The binder covers a mixed surface on a metallopeptidase family protein from Actinomycetes: an exposed strand edge, a neighbouring helix with both hydrophobic and acidic side chains, and arginine-rich loops.

Target sequence: MPRWRSRAEDFDAAALEAFAEIDQHWHTRLQHLDLAVDMVPRMRLRPGESWPEEVVADGLVPLARLVPAGVDRSGQPTRARLVLFRRPLTRRAPDPDDLRDLIYSVLVELVSQHLEISPDEVESGPDGP

Starting minibinder, 63 residues: LHPYGYVVEFDYIDPETGRTYPVRHESKLFLRPDYKDPEEVVRNFAKETRESLIKLVEWLLRQ

Modelled complex:
Amino acid sequence: MPRWRSRAEDFDAAALEAFAEIDQHWHTRLQHLDLAVDMVPRMRLRPGESWPEEVVADGLVPLARLVPAGVDRSGQPTRARLVLFRRPLTRRAPDPDDLRDLIYSVLVELVSQHLEISPDEVESGPDGP
Amino acid sequence: LHPYGYVVEFDYIDPETGRTYPVRHESKLFLRPDYKDPEEVVRNFAKETRESLIKLVEWLLRQ
């Protein structure tokens, strides 16, 4: 592992590697799905509410979310994207190997929501084990 | 995926008190390579992020 990498660069590499594992199985259905990394979530939850299925959370703390394809305020089409929140994920899994495993499991859940298939199917690919 | 970073930075001025709150947000996008103009996409995300941050700050100040 190069010693000159920052923590942000290490996170980005882990996220890209985890996404690539899933994308190699599902590329034809994920070819318009982008990835993003934000430092912290910009989301709020009112008392008595719970996060929707498109949000993977640790209790009240969002770890990641699926943003579906849509249109922006200018009416331009936007692609779906998976958004990882770096600070909450790193706080949950400060060990690098645990972080890689956590990122992978979170991406599996979000791709499961995006493709409307089970997490086991996301991991196994379209042909199964 | 191709990496694109952006930073949104501005001062929010609370219209009720006149107080200034510095806001800074960094994000990284990893875009599929088939975008015609990926930098326009990034600029649009930065614009939407700024608007989202303004709303978030307004919500936090009124709680």

All structures and binding outcomes here come from computer prediction, and none has been measured. Each candidate alters the best design so far and is compared with it; substitutions carry forward only where stated.

## Strand position 25

What does p.His25Asn do in the binder's second strand? Predicted affinity increases, and the substitution is kept. Histidine hydrogen-bonds to and rests against the target's Arg42, whereas the smaller asparagine only grazes target residues Asp38, Met39, Val40 and Arg42. Nearby binder residues also lose contact with target Val37, so the contacts do not explain the gain.

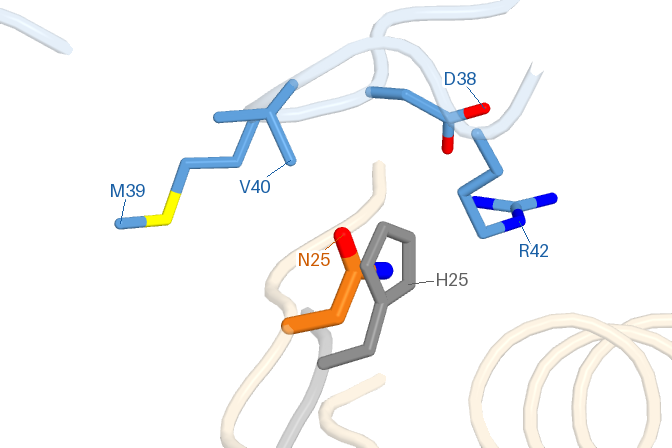
The p.His25Asn site, with the old side chain gray, the new one orange, and target Asp38, Met39, Val40 and Arg42 blue. Here and below, any dashes link polar atoms that lie close in one sampled model; a bond that most other predictions lack is treated as absent in the text.

## Helix positions 45 and 55

How does the binder fare with p.Phe45Ser and p.Lys55Glu? Predicted affinity is higher, and both carry forward. Serine replaces phenylalanine's packing against target Arg81 with a hydrogen bond, and binder Leu29 now leans on that arginine. Glutamate finds no lasting partner but removes a positive charge near target Arg73. Either change could be responsible.

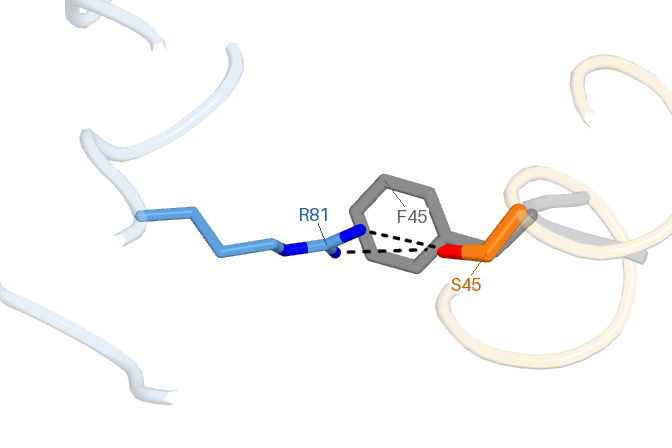
The p.Phe45Ser site with target Arg81.

## Helix position 51

Does the charge reversal p.Glu51Lys matter? Predicted affinity is about the same, so glutamate stays. It has no consistent contact in this comparison, while lysine brings a positive charge near target Arg73. Solvent may soften the repulsion.

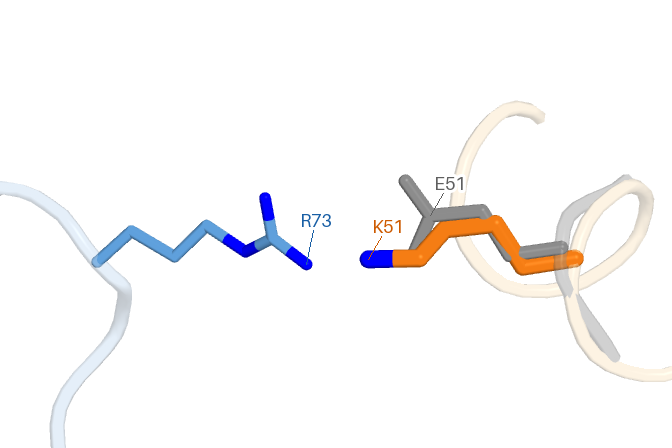
The p.Glu51Lys site with target Arg73.

## Positions 1 and 40

What follows from p.Leu1Gln with p.Glu40Gln? Predicted affinity increases, and this becomes the best design so far. The terminal leucine lies against target Leu16, Phe19 and Leu35; glutamine keeps only Phe19. Helix position 40 stays clear of the target but loses its charge. The contacts offer no obvious reason for the gain, and neither substitution can be credited alone.

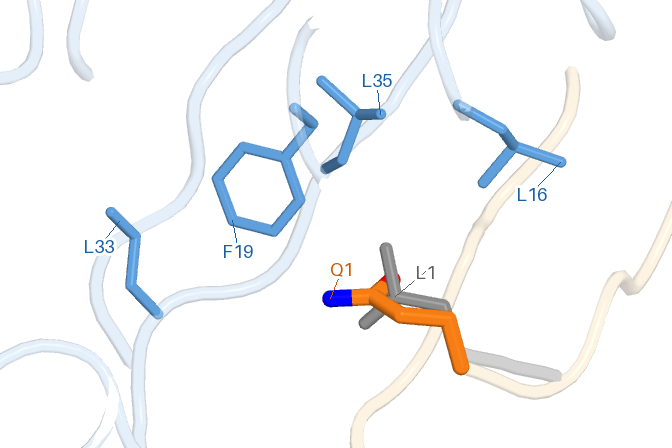
The p.Leu1Gln site with target Leu16, Phe19, Leu33 and Leu35.

## A ring at position 31

How does p.Leu31Tyr affect the binder's strand? Predicted affinity decreases sharply. Leucine nestles against the target's Asp34, but with tyrosine the binder cannot be placed reliably. The larger, polar-tipped ring may fit this spot poorly.

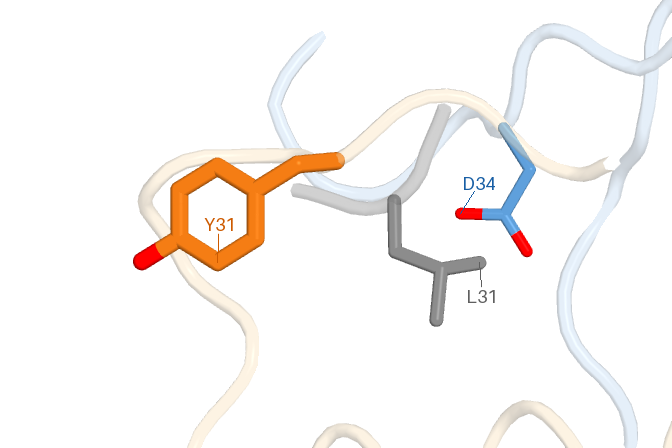
The p.Leu31Tyr site with target Asp34.

## Helix position 47

And p.Lys47Pro, at a residue with no regular target contact? Predicted affinity is far lower, and no dependable binding arrangement emerges. Proline lacks the backbone hydrogen that a helix needs, so it probably distorts the binder itself.

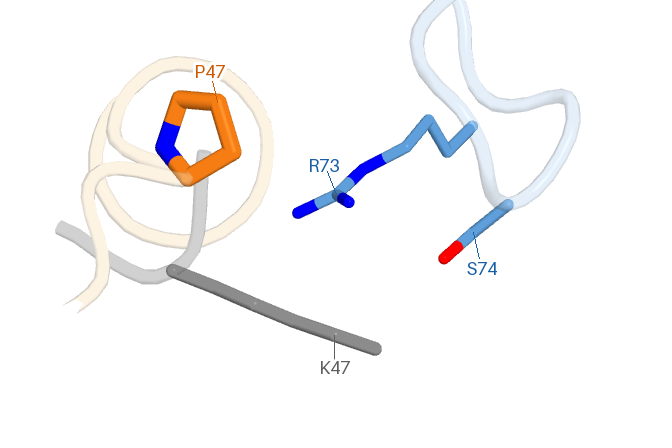
The p.Lys47Pro site with target Arg73 and Ser74.

## Positions 1 and 53

What comes of pairing p.Gln1Arg with p.Leu53Ile? Predicted affinity decreases. Arginine gives up glutamine's contact with target Phe19 and merely brushes Leu16. Isoleucine, which branches closer to the backbone, loses most of leucine's contact with target Arg42, and binder Thr49 loses its own. Looser packing at either site could be the cause.

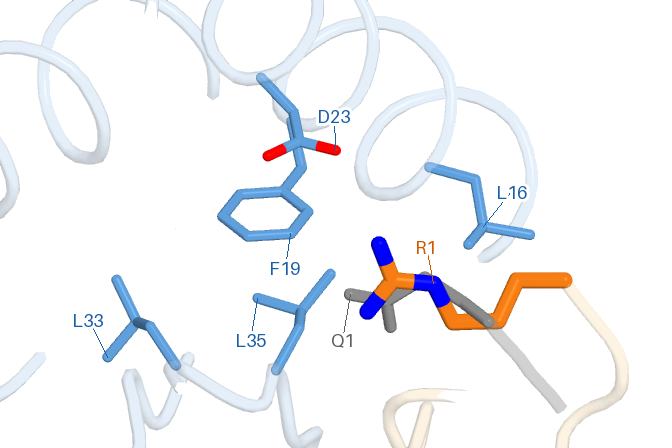
The p.Gln1Arg site with target Leu16, Phe19, Asp23, Leu33 and Leu35.

## Strand position 6

Does p.Tyr6Leu, in the binder's first strand, make a difference? Predicted affinity is essentially unchanged, and tyrosine remains. It only skims target Asp38, and leucine has no persistent contact, which suggests a peripheral position.

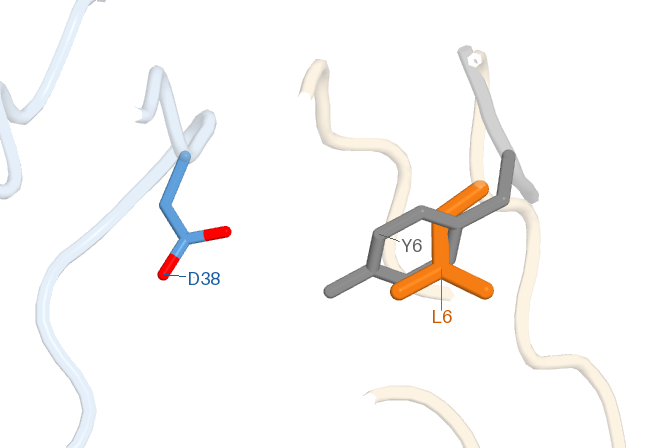
The p.Tyr6Leu site with target Asp38.

## Helix position 52

What happens with p.Ser52Trp? Predicted affinity is much lower. Tryptophan lies against target Arg42 but forfeits serine's hydrogen bond to it. Binder Leu53 and Leu56 lose Arg42, and Leu56 also loses target Arg44, as though the bulky ring wedges the helix away.

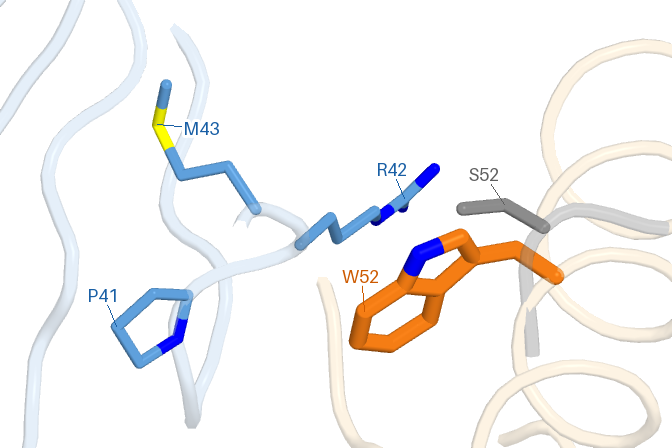
The p.Ser52Trp site with target Pro41, Arg42 and Met43.

## Helix positions 47 and 56

How do p.Lys47Thr and p.Leu56Glu work together? Predicted affinity decreases. Position 47 still has no target partner. Glutamate forms a salt bridge with target Arg44, but leucine's packing against Arg42 and Arg44 disappears. An exposed ion pair may be worth less than that packing, although threonine, a poor helix former, could share the blame.

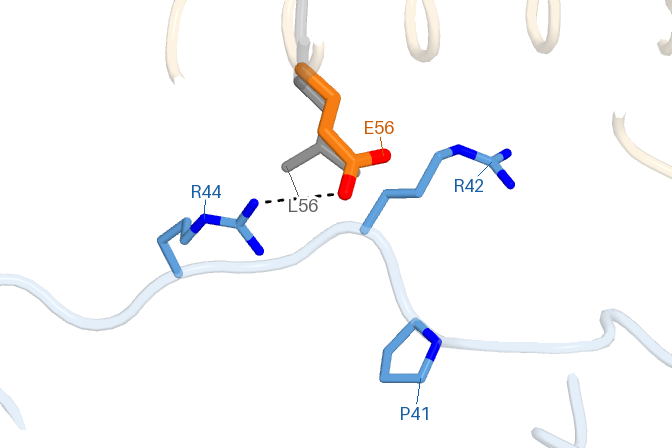
The p.Leu56Glu site with target Pro41, Arg42 and Arg44.

## Positions 30 and 32

What about p.Phe30Trp with p.Arg32Asn? Predicted affinity holds about level, and neither is adopted. Tryptophan keeps phenylalanine's backbone pairing with target Leu35 and its contacts with Asp12, Leu16 and Leu35, adding Val37. In the following loop, asparagine drops arginine's salt bridge to target Asp23 but hydrogen-bonds to the backbone of target Gln31. Gains and losses may cancel.

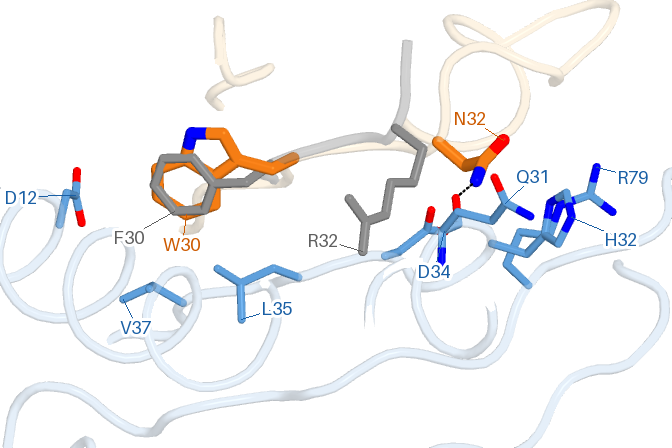
The p.Arg32Asn and p.Phe30Trp sites with target Asp12, Gln31, His32, Asp34, Leu35, Val37 and Arg79.

## An amide at position 31

How does p.Leu31Asn, similar in size but polar, compare? Predicted affinity decreases greatly. Contact with target Asp34 vanishes, as does the hydrogen bond from binder Arg32's backbone to that aspartate. Leucine's nonpolar shape may hold this end of the strand in place.

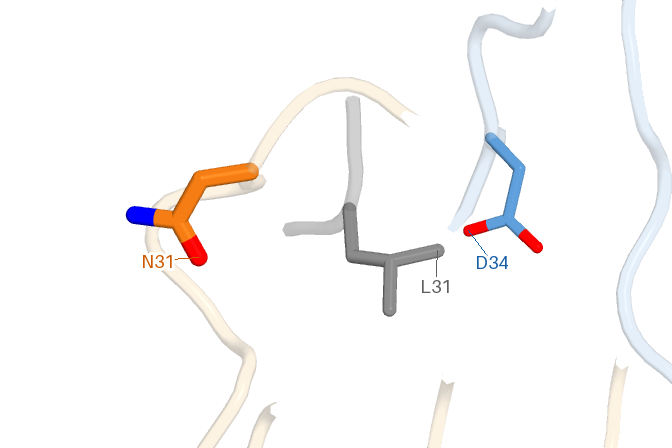
The p.Leu31Asn site with target Asp34.

## An amine at position 31

What if p.Leu31Lys puts a positive charge beside the target's Asp34? Predicted affinity is far lower. No salt bridge forms, leucine's packing is gone, and binder Arg32 again loses its backbone bond to the aspartate. Opposite charges need suitable geometry to pair.

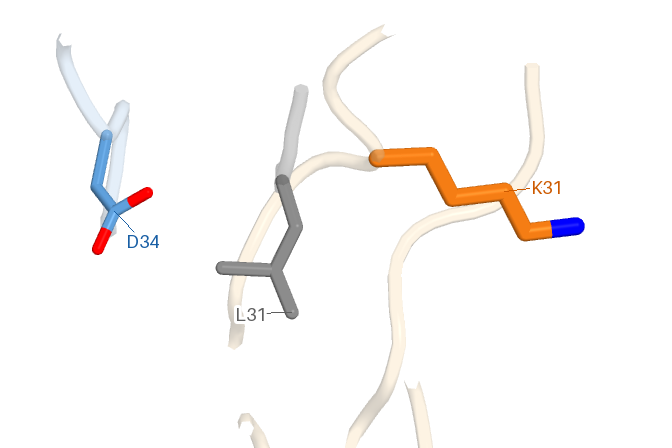
The p.Leu31Lys site with target Asp34.

## A guanidinium at position 31

And p.Leu31Arg, with its longer reach? Predicted affinity decreases steeply, and the binder's placement becomes uncertain. Alongside tyrosine, asparagine and lysine, this suggests that the spot against target Asp34 suits a compact, nonpolar side chain.

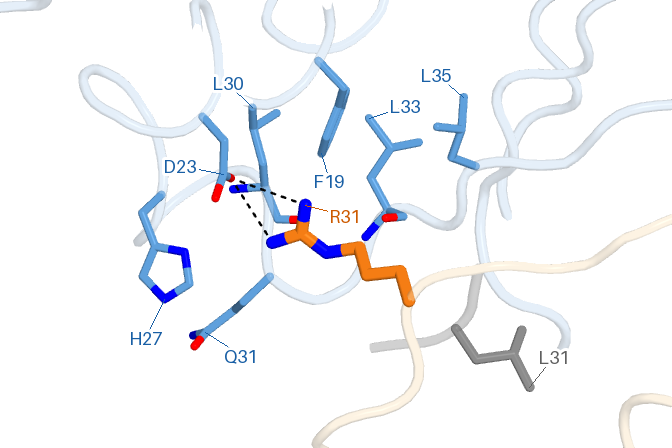
The p.Leu31Arg site with target Phe19, Asp23, His27, Leu30, Gln31, Leu33 and Leu35.

## Positions 28 and 35

What do p.Lys28Ala and p.Tyr35Met bring? Predicted affinity is much lower. Alanine preserves the strand's backbone pairing with target Val37 but loses the salt bridge to Asp12. In the loop, methionine still touches target Arg79 but lacks tyrosine's hydroxyl and loses its bond to target Asp34. Binder Leu31 loses that aspartate too. Either missing polar link could matter.

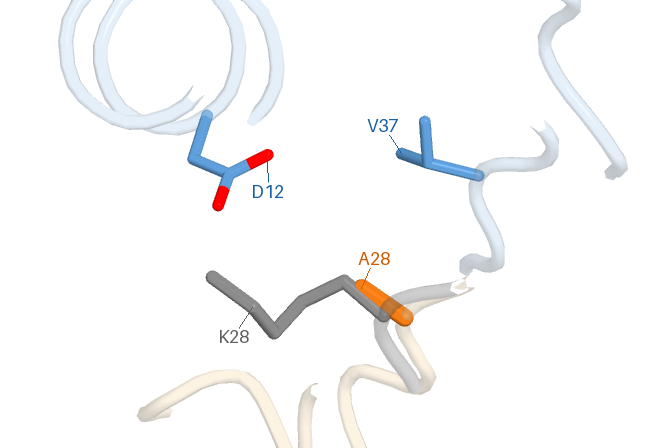
The p.Lys28Ala site with target Asp12 and Val37.

## Loop position 32

What does p.Arg32Gln do alone? Predicted affinity scarcely moves, so arginine stays. Glutamine gives up the salt bridge to target Asp23 and the contact with Phe19, yet retains hydrogen bonds to the target backbone at Leu30 and Leu33, and from its own backbone to target Asp34. The salt bridge appears dispensable.

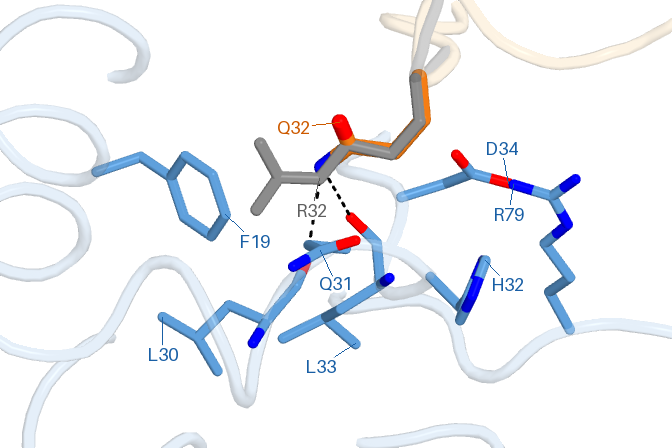
The p.Arg32Gln site with target Phe19, Leu30, Gln31, His32, Leu33, Asp34 and Arg79.

## Loop positions 34 and 35

How does the binder respond to p.Asp34Gln with p.Tyr35Trp? Predicted affinity decreases substantially. Neutral glutamine cannot keep the salt bridge to target Arg79. Tryptophan still touches Arg79 and hydrogen-bonds to the target's own Asp34, though it no longer rests against it. The lost charge is a plausible cause, but the larger ring may contribute.

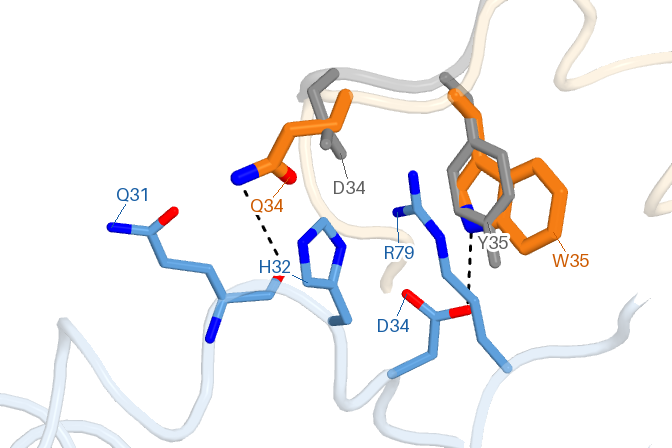
The p.Tyr35Trp and p.Asp34Gln sites with target Gln31, His32, Asp34 and Arg79.

## Helix positions 52 and 56

What of the conservative pair p.Ser52Thr and p.Leu56Met? Predicted affinity is lower. Threonine touches target Arg42 without serine's hydrogen bond, and methionine keeps Arg42 but loses Arg44. Even modest changes of shape may unsettle this patch, though the two effects cannot be separated.

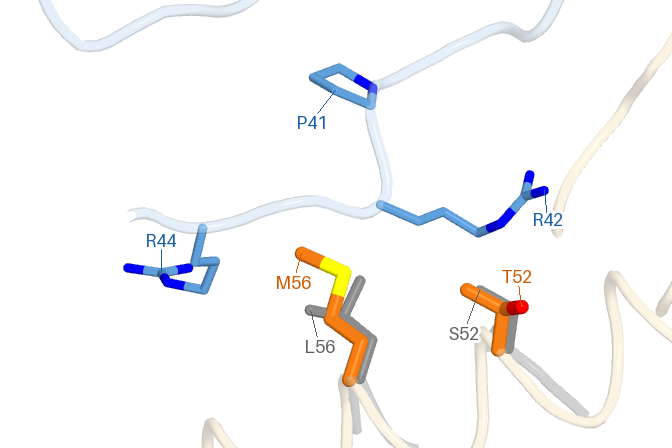
The p.Leu56Met and p.Ser52Thr sites with target Pro41, Arg42 and Arg44.

## What this target wants

The best design overall carries p.Leu1Gln, p.His25Asn, p.Glu40Gln, p.Phe45Ser and p.Lys55Glu. Its predicted affinity is far higher than the starting design's, and its interface is modelled with confidence.

Final sequence: QHPYGYVVEFDYIDPETGRTYPVRNESKLFLRPDYKDPEQVVRNSAKETRESLIELVEWLLRQ

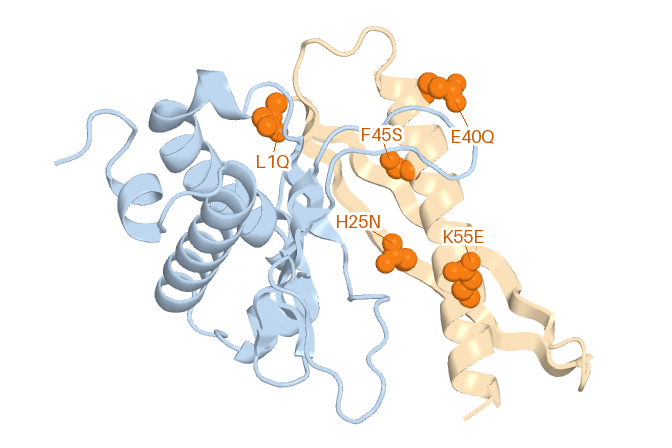
The final complex, with the target pale blue, the binder pale orange, and side chains that differ from the start as orange spheres.

The predictions favor a binder strand whose positions 26, 28 and 30 pair with the target backbone at Met39, Val37 and Leu35. They favor an aromatic residue at 30 over target Leu16 and Leu35 and, most clearly, leucine at 31. Binder Lys28, Asp34 and Tyr35, facing target Asp12, Arg79 and Asp34 respectively, look worth keeping, although they were changed only in paired substitutions. Position 32 can be a neutral hydrogen-bonding residue.

Along the helix, the predictions favor serines at 45 and 52 for bonding to target Arg81 and Arg42, and leucines at 53 and 56 against Arg42, with Leu56 also reaching Arg44. Of these, only position 52 was changed alone. They disfavor proline in the helix, bulk at 52, and polar or charged replacements at 31.